Designing an antibody Fv against a DUF6455 domain-containing protein

The target is a DUF6455 domain-containing protein from Rubellimicrobium.

Target sequence: MTLSERLDAWRERRELRREFARVTSDEIDDYGLSYGEFRALALMPTEQLARMDEMARINGLDPARLDRDRALRIAAALTCTRCREQGRCREALDGGALAPETGFCPNVETYRMLAAE

Starting Fv, numbered sequentially along each chain: VH: EVQLQESGPSLVKPSQTLSLTCSVTGDSVSKHRWSWIRKFPGNKLEYMGYINRQGVTFYHPSLKSRISITRDTSKNQHYLQLSSVTTEDTATYYCANINHGYWGEGTLVTVSA VL: DIVLTQSPATLSVTPGDSVSLSCRASQSVGSNLHWYQQKSHESPRLLIKYTNVRLSGIPSRFSGSGSGTDFTLSINSVETEDFGMYFCQQVASEPLTFGGGTKLEIK

A model of the two together, with the target as the first chain:
Amino acid sequence: MTLSERLDAWRERRELRREFARVTSDEIDDYGLSYGEFRALALMPTEQLARMDEMARINGLDPARLDRDRALRIAAALTCTRCREQGRCREALDGGALAPETGFCPNVETYRMLAAE
Amino acid sequence: EVQLQESGPSLVKPSQTLSLTCSVTGDSVSKHRWSWIRKFPGNKLEYMGYINRQGVTFYHPSLKSRISITRDTSKNQHYLQLSSVTTEDTATYYCANINHGYWGEGTLVTVSA
Amino acid sequence: DIVLTQSPATLSVTPGDSVSLSCRASQSVGSNLHWYQQKSHESPRLLIKYTNVRLSGIPSRFSGSGSGTDFTLSINSVETEDFGMYFCQQVASEPLTFGGGTKLEIK
């Protein structure tokens, strides 16, 4: 990835975070989220979003598919914010995991089903 | 920075066991998925198998029970053993972490009477 | 096993030319295809993973595209250091497999 491509990707993700952070209580209701769910999404670290994308790729799904459908991106991100295996996820990815090492991830079935479509 | 170096004999006789060591620096051997790949004369690459962070192994079916991949955390090394070699096992052998693109320099092993 | 067929086997070009290398899989691998460069007496160098994700330090003249069974590595304005072997690898299904390679050589 070139520097320009990296900067564009960061701007896109930064914009998504700003969108989450500026949503009113009425807008939270329109998304079908509790306030706690919305806050968890707004506070997601950039590194966790990157790990989510990498887990999708390992399991056959181009994460651009999630970017094209906000409901899918939100559902996957919510699952990731509540995951009790975040440390295991980081270690697996740092170690160069492929699909056999990703079974702990609660999003894996979703990624594989979407990739098969 | 993770670095890999293969070592072992460059000449092995048919029917013997080929034993290679991959020495890892820059991180613990137990934290990575490691694979062995070989390149035959004529530029054909063959994936041989892996050992993952949990110590679970996978071996290419064509190598059946001739292959063993193991590791030693105290020496920060992982190993390839290939038994009952023939001249068709002559190749350059690499250790790698495929998904991060970490590759050793490779070591040529010739199987000859 | 998933067979990867690379074409052409050899590609002769002049520095400055733009080229495309093809990799075709015997069944769908989704986006789980990697590209490597290997020069004489060197180990393989991972250029692109997951079809189109360029690794850090890889020049922007390299790009990848495709999905499913048909994949392309493109080199825009080939430089003298680009000559060598190029391999594709699928990482969708065990055993992992490599293509037979394309040799990029100077005309």

All structures and binding outcomes described here are computed predictions, not measurements.

Trial 1. With VL Ser31→Arg and VL Tyr50→Asp, predicted affinity falls far below that of the starting design, our first incumbent. Ser31 only grazes target Gly60 and Asp62, whereas Tyr50, in CDR-L2, lies against Glu54, Arg57 and Ile58 of a target helix. The variant has no reliable pose. Trading that ring for a short carboxylate near target Glu54 is a plausible cause, but the swaps cannot be separated.

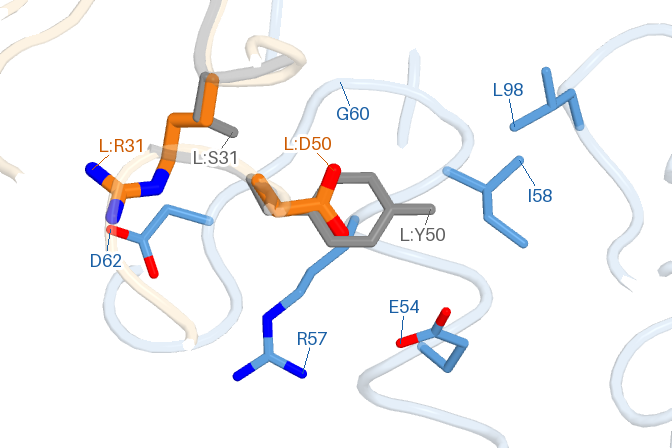
VL Tyr50→Asp and Ser31→Arg overlaid on the earlier pose near target Glu54, Arg57, Ile58 and Asp62, with old side chains gray, new ones orange and target residues blue. Each close-up shows one of several predicted models, with close polar atoms joined by dashes; the text follows the consensus of the predictions, so the two can differ.

Trial 2. VL Tyr50→His together with VL Val53→Lys ranks much lower than the incumbent. Both original residues rest on target Arg57, and the model cannot place the variant with confidence. Histidine offers less surface to the helix, and lysine would bring a positive charge close to the arginine; either could be responsible.

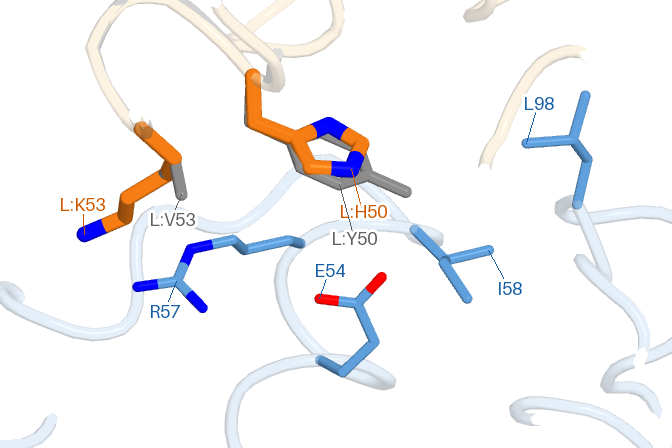
VL Tyr50→His and Val53→Lys overlaid on the earlier pose, with target Glu54, Arg57 and Ile58.

Trial 3. The CDR-H1 pair VH Lys31→Gln and VH His32→Leu scores far below the incumbent. Locally little changes: position 31 stays peripheral, and Leu32 sits on target Gly95 as histidine does. Further off, VH Asn52 loses its hydrogen bond and packing with target Glu101, while VL Ser31 gains a bond to the target Gly60 backbone. These mixed shifts do not readily explain so large a drop.

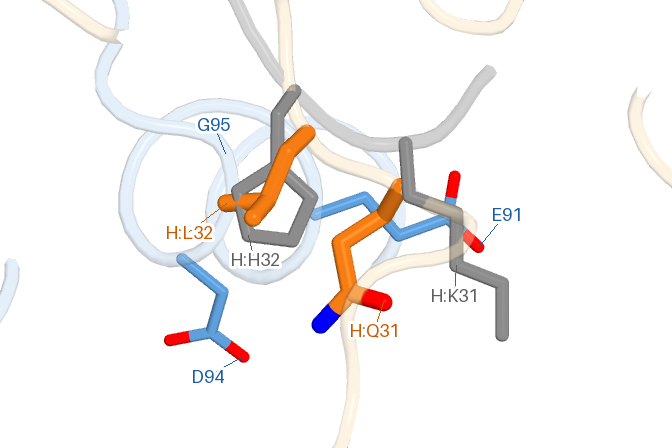
VH His32→Leu and Lys31→Gln beside target Glu91, Asp94 and Gly95.

Trial 4. Combining VH His32→Arg with VL Glu94→Leu, predicted affinity falls sharply. His32 lies against target Gly95, while Glu94, in CDR-L3, has no consistent partner. No dependable pose emerges for the variant. Arginine may be too long for a spot so close to the target's main chain, though this pair alone cannot establish that.

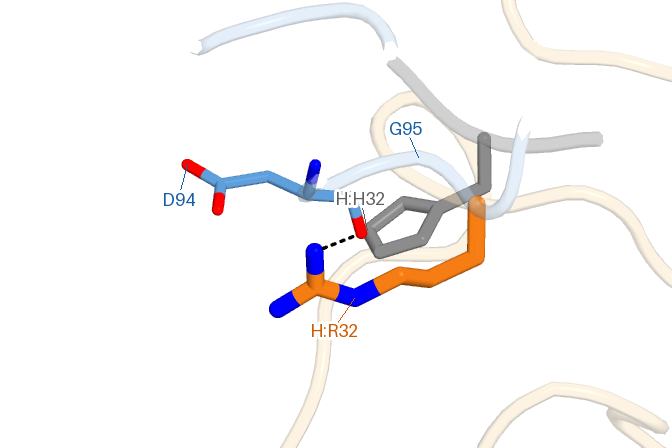
VH His32→Arg near target Asp94 and Gly95.

Trial 5. On its own, VH Arg33→Tyr ranks higher and becomes the incumbent. The arginine forms a salt bridge with target Glu101 and touches Gly96 and Leu98. Tyrosine gives up the bridge but keeps the main-chain hydrogen bond to Gly95, and spreads over target Ala92, Gly95, Gly96, Ala97 and Glu101, where a helix runs into a loop. Glycines and alanines leave the backbone exposed, which probably suits a flat ring. Meanwhile VH Tyr50 picks up target Leu98 and hydrogen-bonds to Glu101, so the carboxylate gains a new partner.

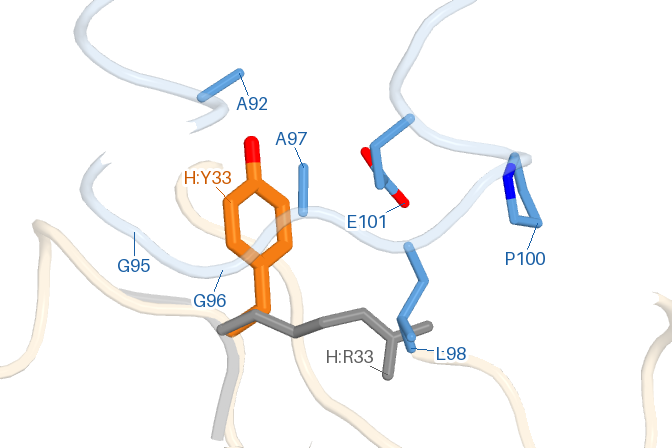
VH Arg33→Tyr with target Ala92, Gly95, Gly96, Ala97, Leu98 and Glu101.

Trial 6. VH Tyr50→Phe scores far below the new incumbent. This CDR-H2 swap removes only a hydroxyl. The ring still meets target Glu101, but the hydrogen bond is gone, as is its packing against Leu98. VL Leu96 also leaves target Leu98, and the VL Lys49 salt bridge to target Glu54 disappears. I infer that the hydroxyl both satisfies Glu101 and helps seat the whole Fv.

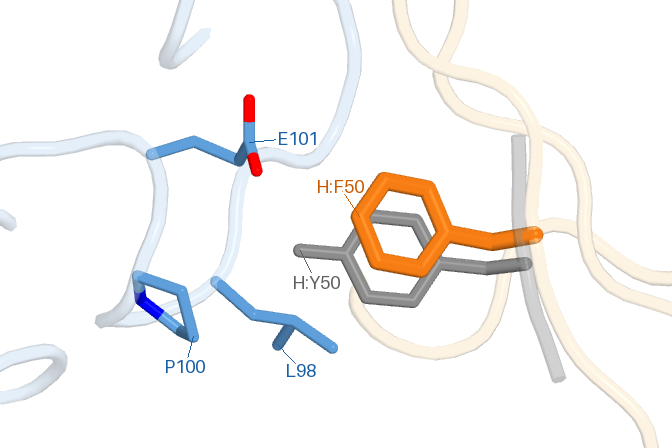
VH Tyr50→Phe facing target Leu98, Pro100 and Glu101.

Trial 7. Predicted affinity falls steeply with VL Gly30→Glu and VL Tyr50→Ile. Gly30 just brushes target Gly60, and Tyr50 covers target Arg57 and Ile58; the variant's placement is uncertain. Every replacement of VL Tyr50, whether acidic, smaller aromatic or aliphatic, has now accompanied a large loss. That suggests the helix favors tyrosine's broad face, although a second swap is present each time.

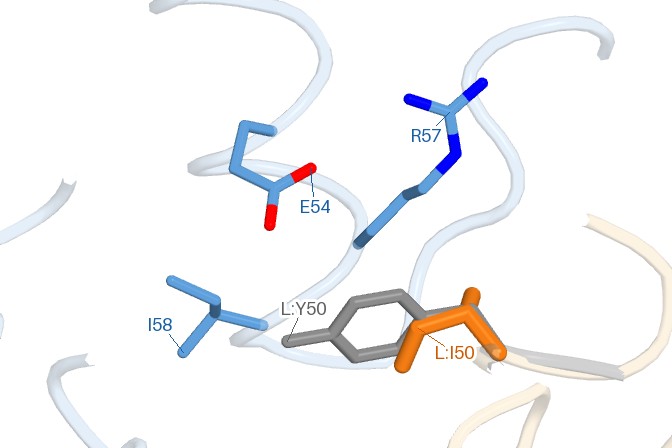
VL Tyr50→Ile overlaid on the earlier pose, beside target Glu54, Arg57 and Ile58.

Trial 8. A variant carrying VH Tyr50→Trp and VL Leu96→Val ranks much lower. In the incumbent both positions touch target Leu98, and Tyr50 also bonds to Glu101. There is no trustworthy new pose to inspect. Tryptophan is bulkier and cannot put a donor where the hydroxyl sits, and valine may fall short of Leu98, so both swaps are suspect.

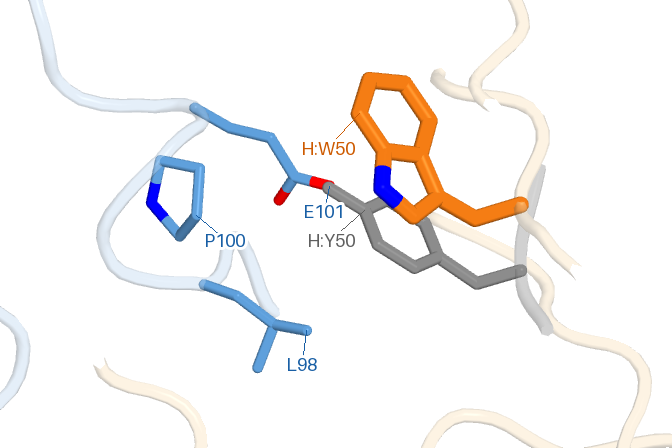
VH Tyr50→Trp near target Leu98, Pro100 and Glu101.

Trial 9. VH Phe58→Tyr with VH Asn97→Glu leaves predicted affinity about level, and the incumbent stays. Position 58 goes from grazing target Glu101 to having no regular contact. In CDR-H3, Glu97 loses the asparagine's hydrogen bond to the target Gly95 backbone, and VH His100 loses its bonds to the backbone of target Leu93, Asp94 and Gly96. VH Ile98 gains packing on target Leu98. Either that compensates or these bonds matter less than they appear to.

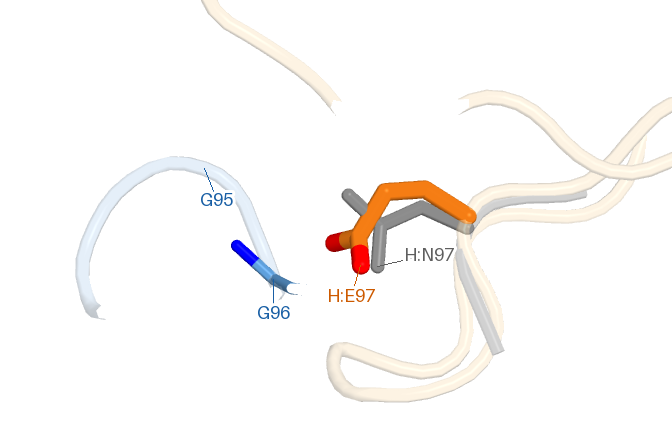
VH Asn97→Glu beside target Gly95 and Gly96.

Trial 10. With VH Tyr50→Leu alone, predicted affinity again falls a long way. Leucine scarcely reaches target Leu98 or Glu101 and cannot hydrogen-bond through its side chain. As with phenylalanine, the distant salt bridge between VL Lys49 and target Glu54 goes too. Other residues move onto Leu98 without rescuing the design, so hydrophobic cover alone seems insufficient here.

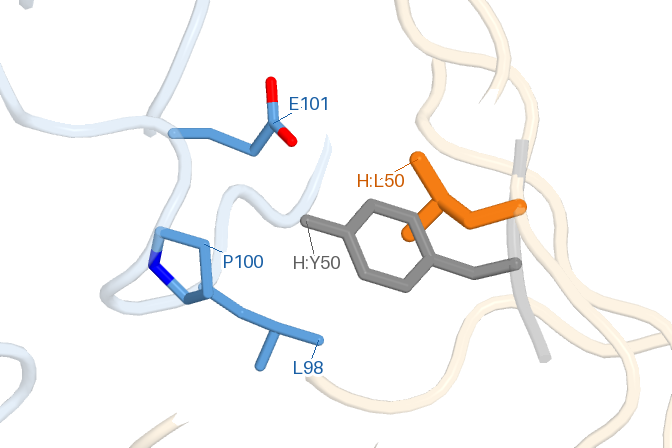
VH Tyr50→Leu with target Leu98, Pro100 and Glu101.

Trial 11. VH Tyr33→His paired with VL Asn52→Trp scores well below the incumbent, a large drop. His33 keeps the main-chain bond to target Gly95, touches Leu98 and bonds to Glu101, but no longer covers Ala92 or the Gly95–Ala97 stretch. VH Tyr50 and VH Asn52 both lose their bonds to Glu101. In CDR-L2, Trp52 packs against target Asp62, which asparagine only skims. The disruption around His33 looks the likelier cause, though it is not isolated.

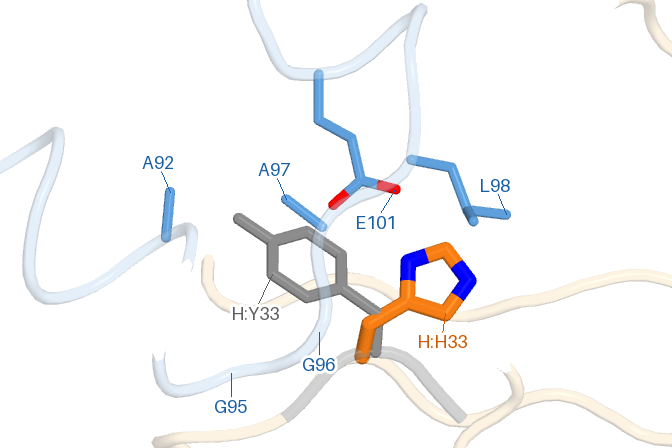
VH Tyr33→His with target Ala92, Gly95, Gly96, Ala97, Leu98 and Glu101.

Trial 12. Predicted affinity rises with VH His32→Gln and VL Gly30→Ala, and both swaps are carried forward. Gln32 keeps the contact with target Gly95. In CDR-L1, alanine's methyl turns a glancing approach to target Gly60 into real packing. VH Arg53 regains packing on target Glu91, while VL Ser31 loses a main-chain bond to Gly60 and VL Leu96 slips off target Leu98. A snugger fit at Gly60 may help, but the credit belongs to the pair.

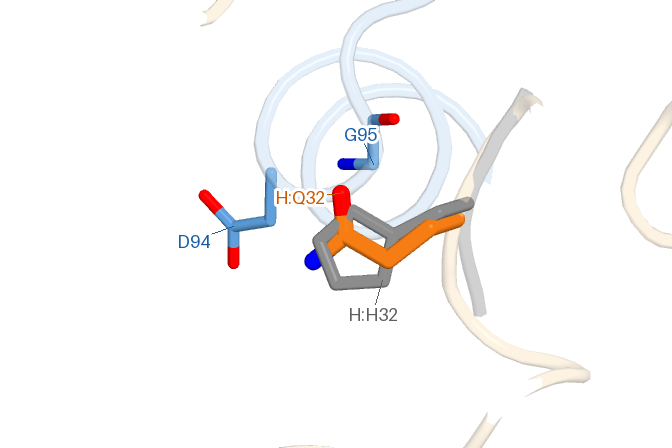
VH His32→Gln next to target Asp94 and Gly95.

Trial 13. VH Gln32→Gly plus VL Asn32→Leu ranks far lower, and the model settles on no convincing pose. Glycine removes the side chain lying on target Gly95. Leucine removes the amide that hydrogen-bonds to the backbone of target Ile58 and Gly60, at the end of the helix. Leaving those backbone groups unpartnered against a nonpolar side chain could be costly, as could loosening CDR-H1.

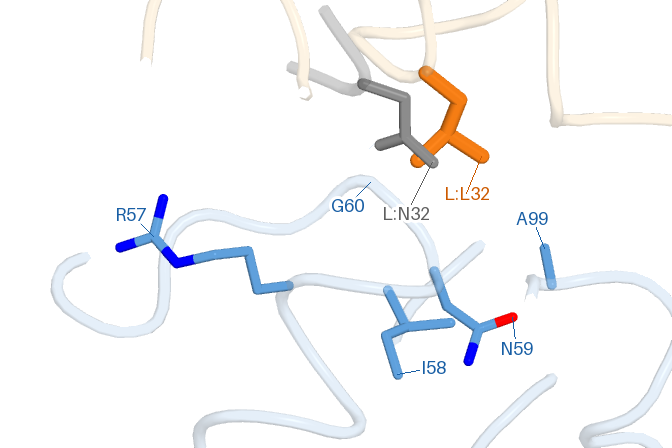
VL Asn32→Leu overlooking target Arg57, Ile58, Asn59 and Gly60.

Trial 14. VL Asn32→Gln with VL Glu94→Leu scores above the incumbent and replaces it. Glutamine keeps an amide bonded to the target Ile58 backbone and now packs against Gly60 instead of bonding to it. Leu94 rests on target Pro100, a nonpolar ring that glutamate hardly touches, and VH Ile98 and VL Leu96 close onto target Leu98. Either swap may drive the gain. Leu94's presence here also points to VH Arg32 as the problem in trial 4, although the background has changed.

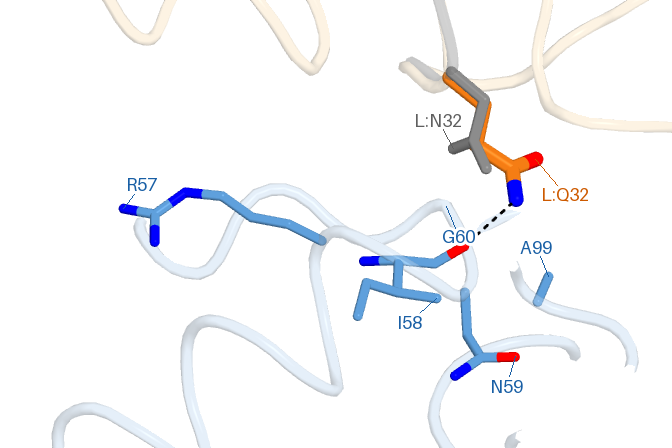
VL Asn32→Gln with target Arg57, Ile58, Asn59 and Gly60.

Trial 15. With VH Lys31→Asn and VL Ala30→Leu, predicted affinity is essentially unchanged, so neither swap is kept. Asn31 is as marginal at target Gly95 as lysine. Leu30 retains target Gly60 and reaches Ala115 and Ala116, but the extra contact brings the pair no evident benefit.

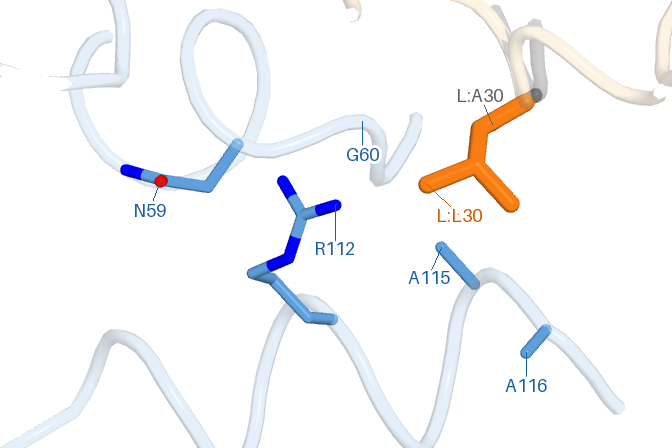
VL Ala30→Leu near target Gly60, Ala115 and Ala116.

The best design is the one from trial 14, carrying VH His32→Gln and Arg33→Tyr with VL Gly30→Ala, Asn32→Gln and Glu94→Leu. It ranks far higher than the start, and its interface is predicted with confidence.

Final Fv: VH: EVQLQESGPSLVKPSQTLSLTCSVTGDSVSKQYWSWIRKFPGNKLEYMGYINRQGVTFYHPSLKSRISITRDTSKNQHYLQLSSVTTEDTATYYCANINHGYWGEGTLVTVSA VL: DIVLTQSPATLSVTPGDSVSLSCRASQSVASQLHWYQQKSHESPRLLIKYTNVRLSGIPSRFSGSGSGTDFTLSINSVETEDFGMYFCQQVASLPLTFGGGTKLEIK

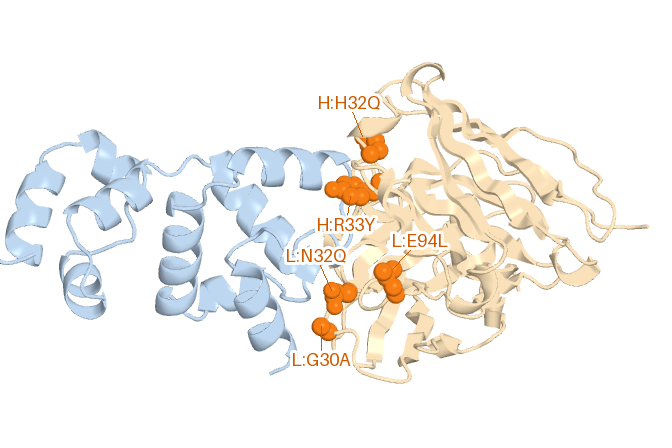
The final complex, with the target pale blue, the Fv pale orange and side chains that differ from the start as orange spheres.

The predictions favor a binder that holds two patches of this target. On the stretch from target Glu91 to Glu101, the best-supported choices are tyrosine at VH 33, covering the glycines and alanines, and tyrosine at VH 50, packing on Leu98 and donating a hydrogen bond to Glu101. Around them, VH Asn52 also bonds to Glu101, VH Arg53 pairs with Glu91, VH Gln32 lies on Gly95, and CDR-H3 bonds to the backbone. Aliphatic side chains at VH 98, VL 94 and VL 96 suit target Leu98 and Pro100.

On the patch from target Glu54 to Gly60, where the evidence comes from paired swaps, the predictions favor VL Tyr50 and Val53 against the helix, VL Lys49 opposite Glu54, an amide at VL 32 for the Ile58 backbone, and alanine at VL 30, with no apparent need for more bulk. They argue most clearly against losing the VH Tyr50 hydroxyl. More tentatively, they disfavor replacing VL Tyr50, shrinking VH Tyr33 to histidine, making VL 32 nonpolar, or putting leucine, arginine or glycine at VH 32.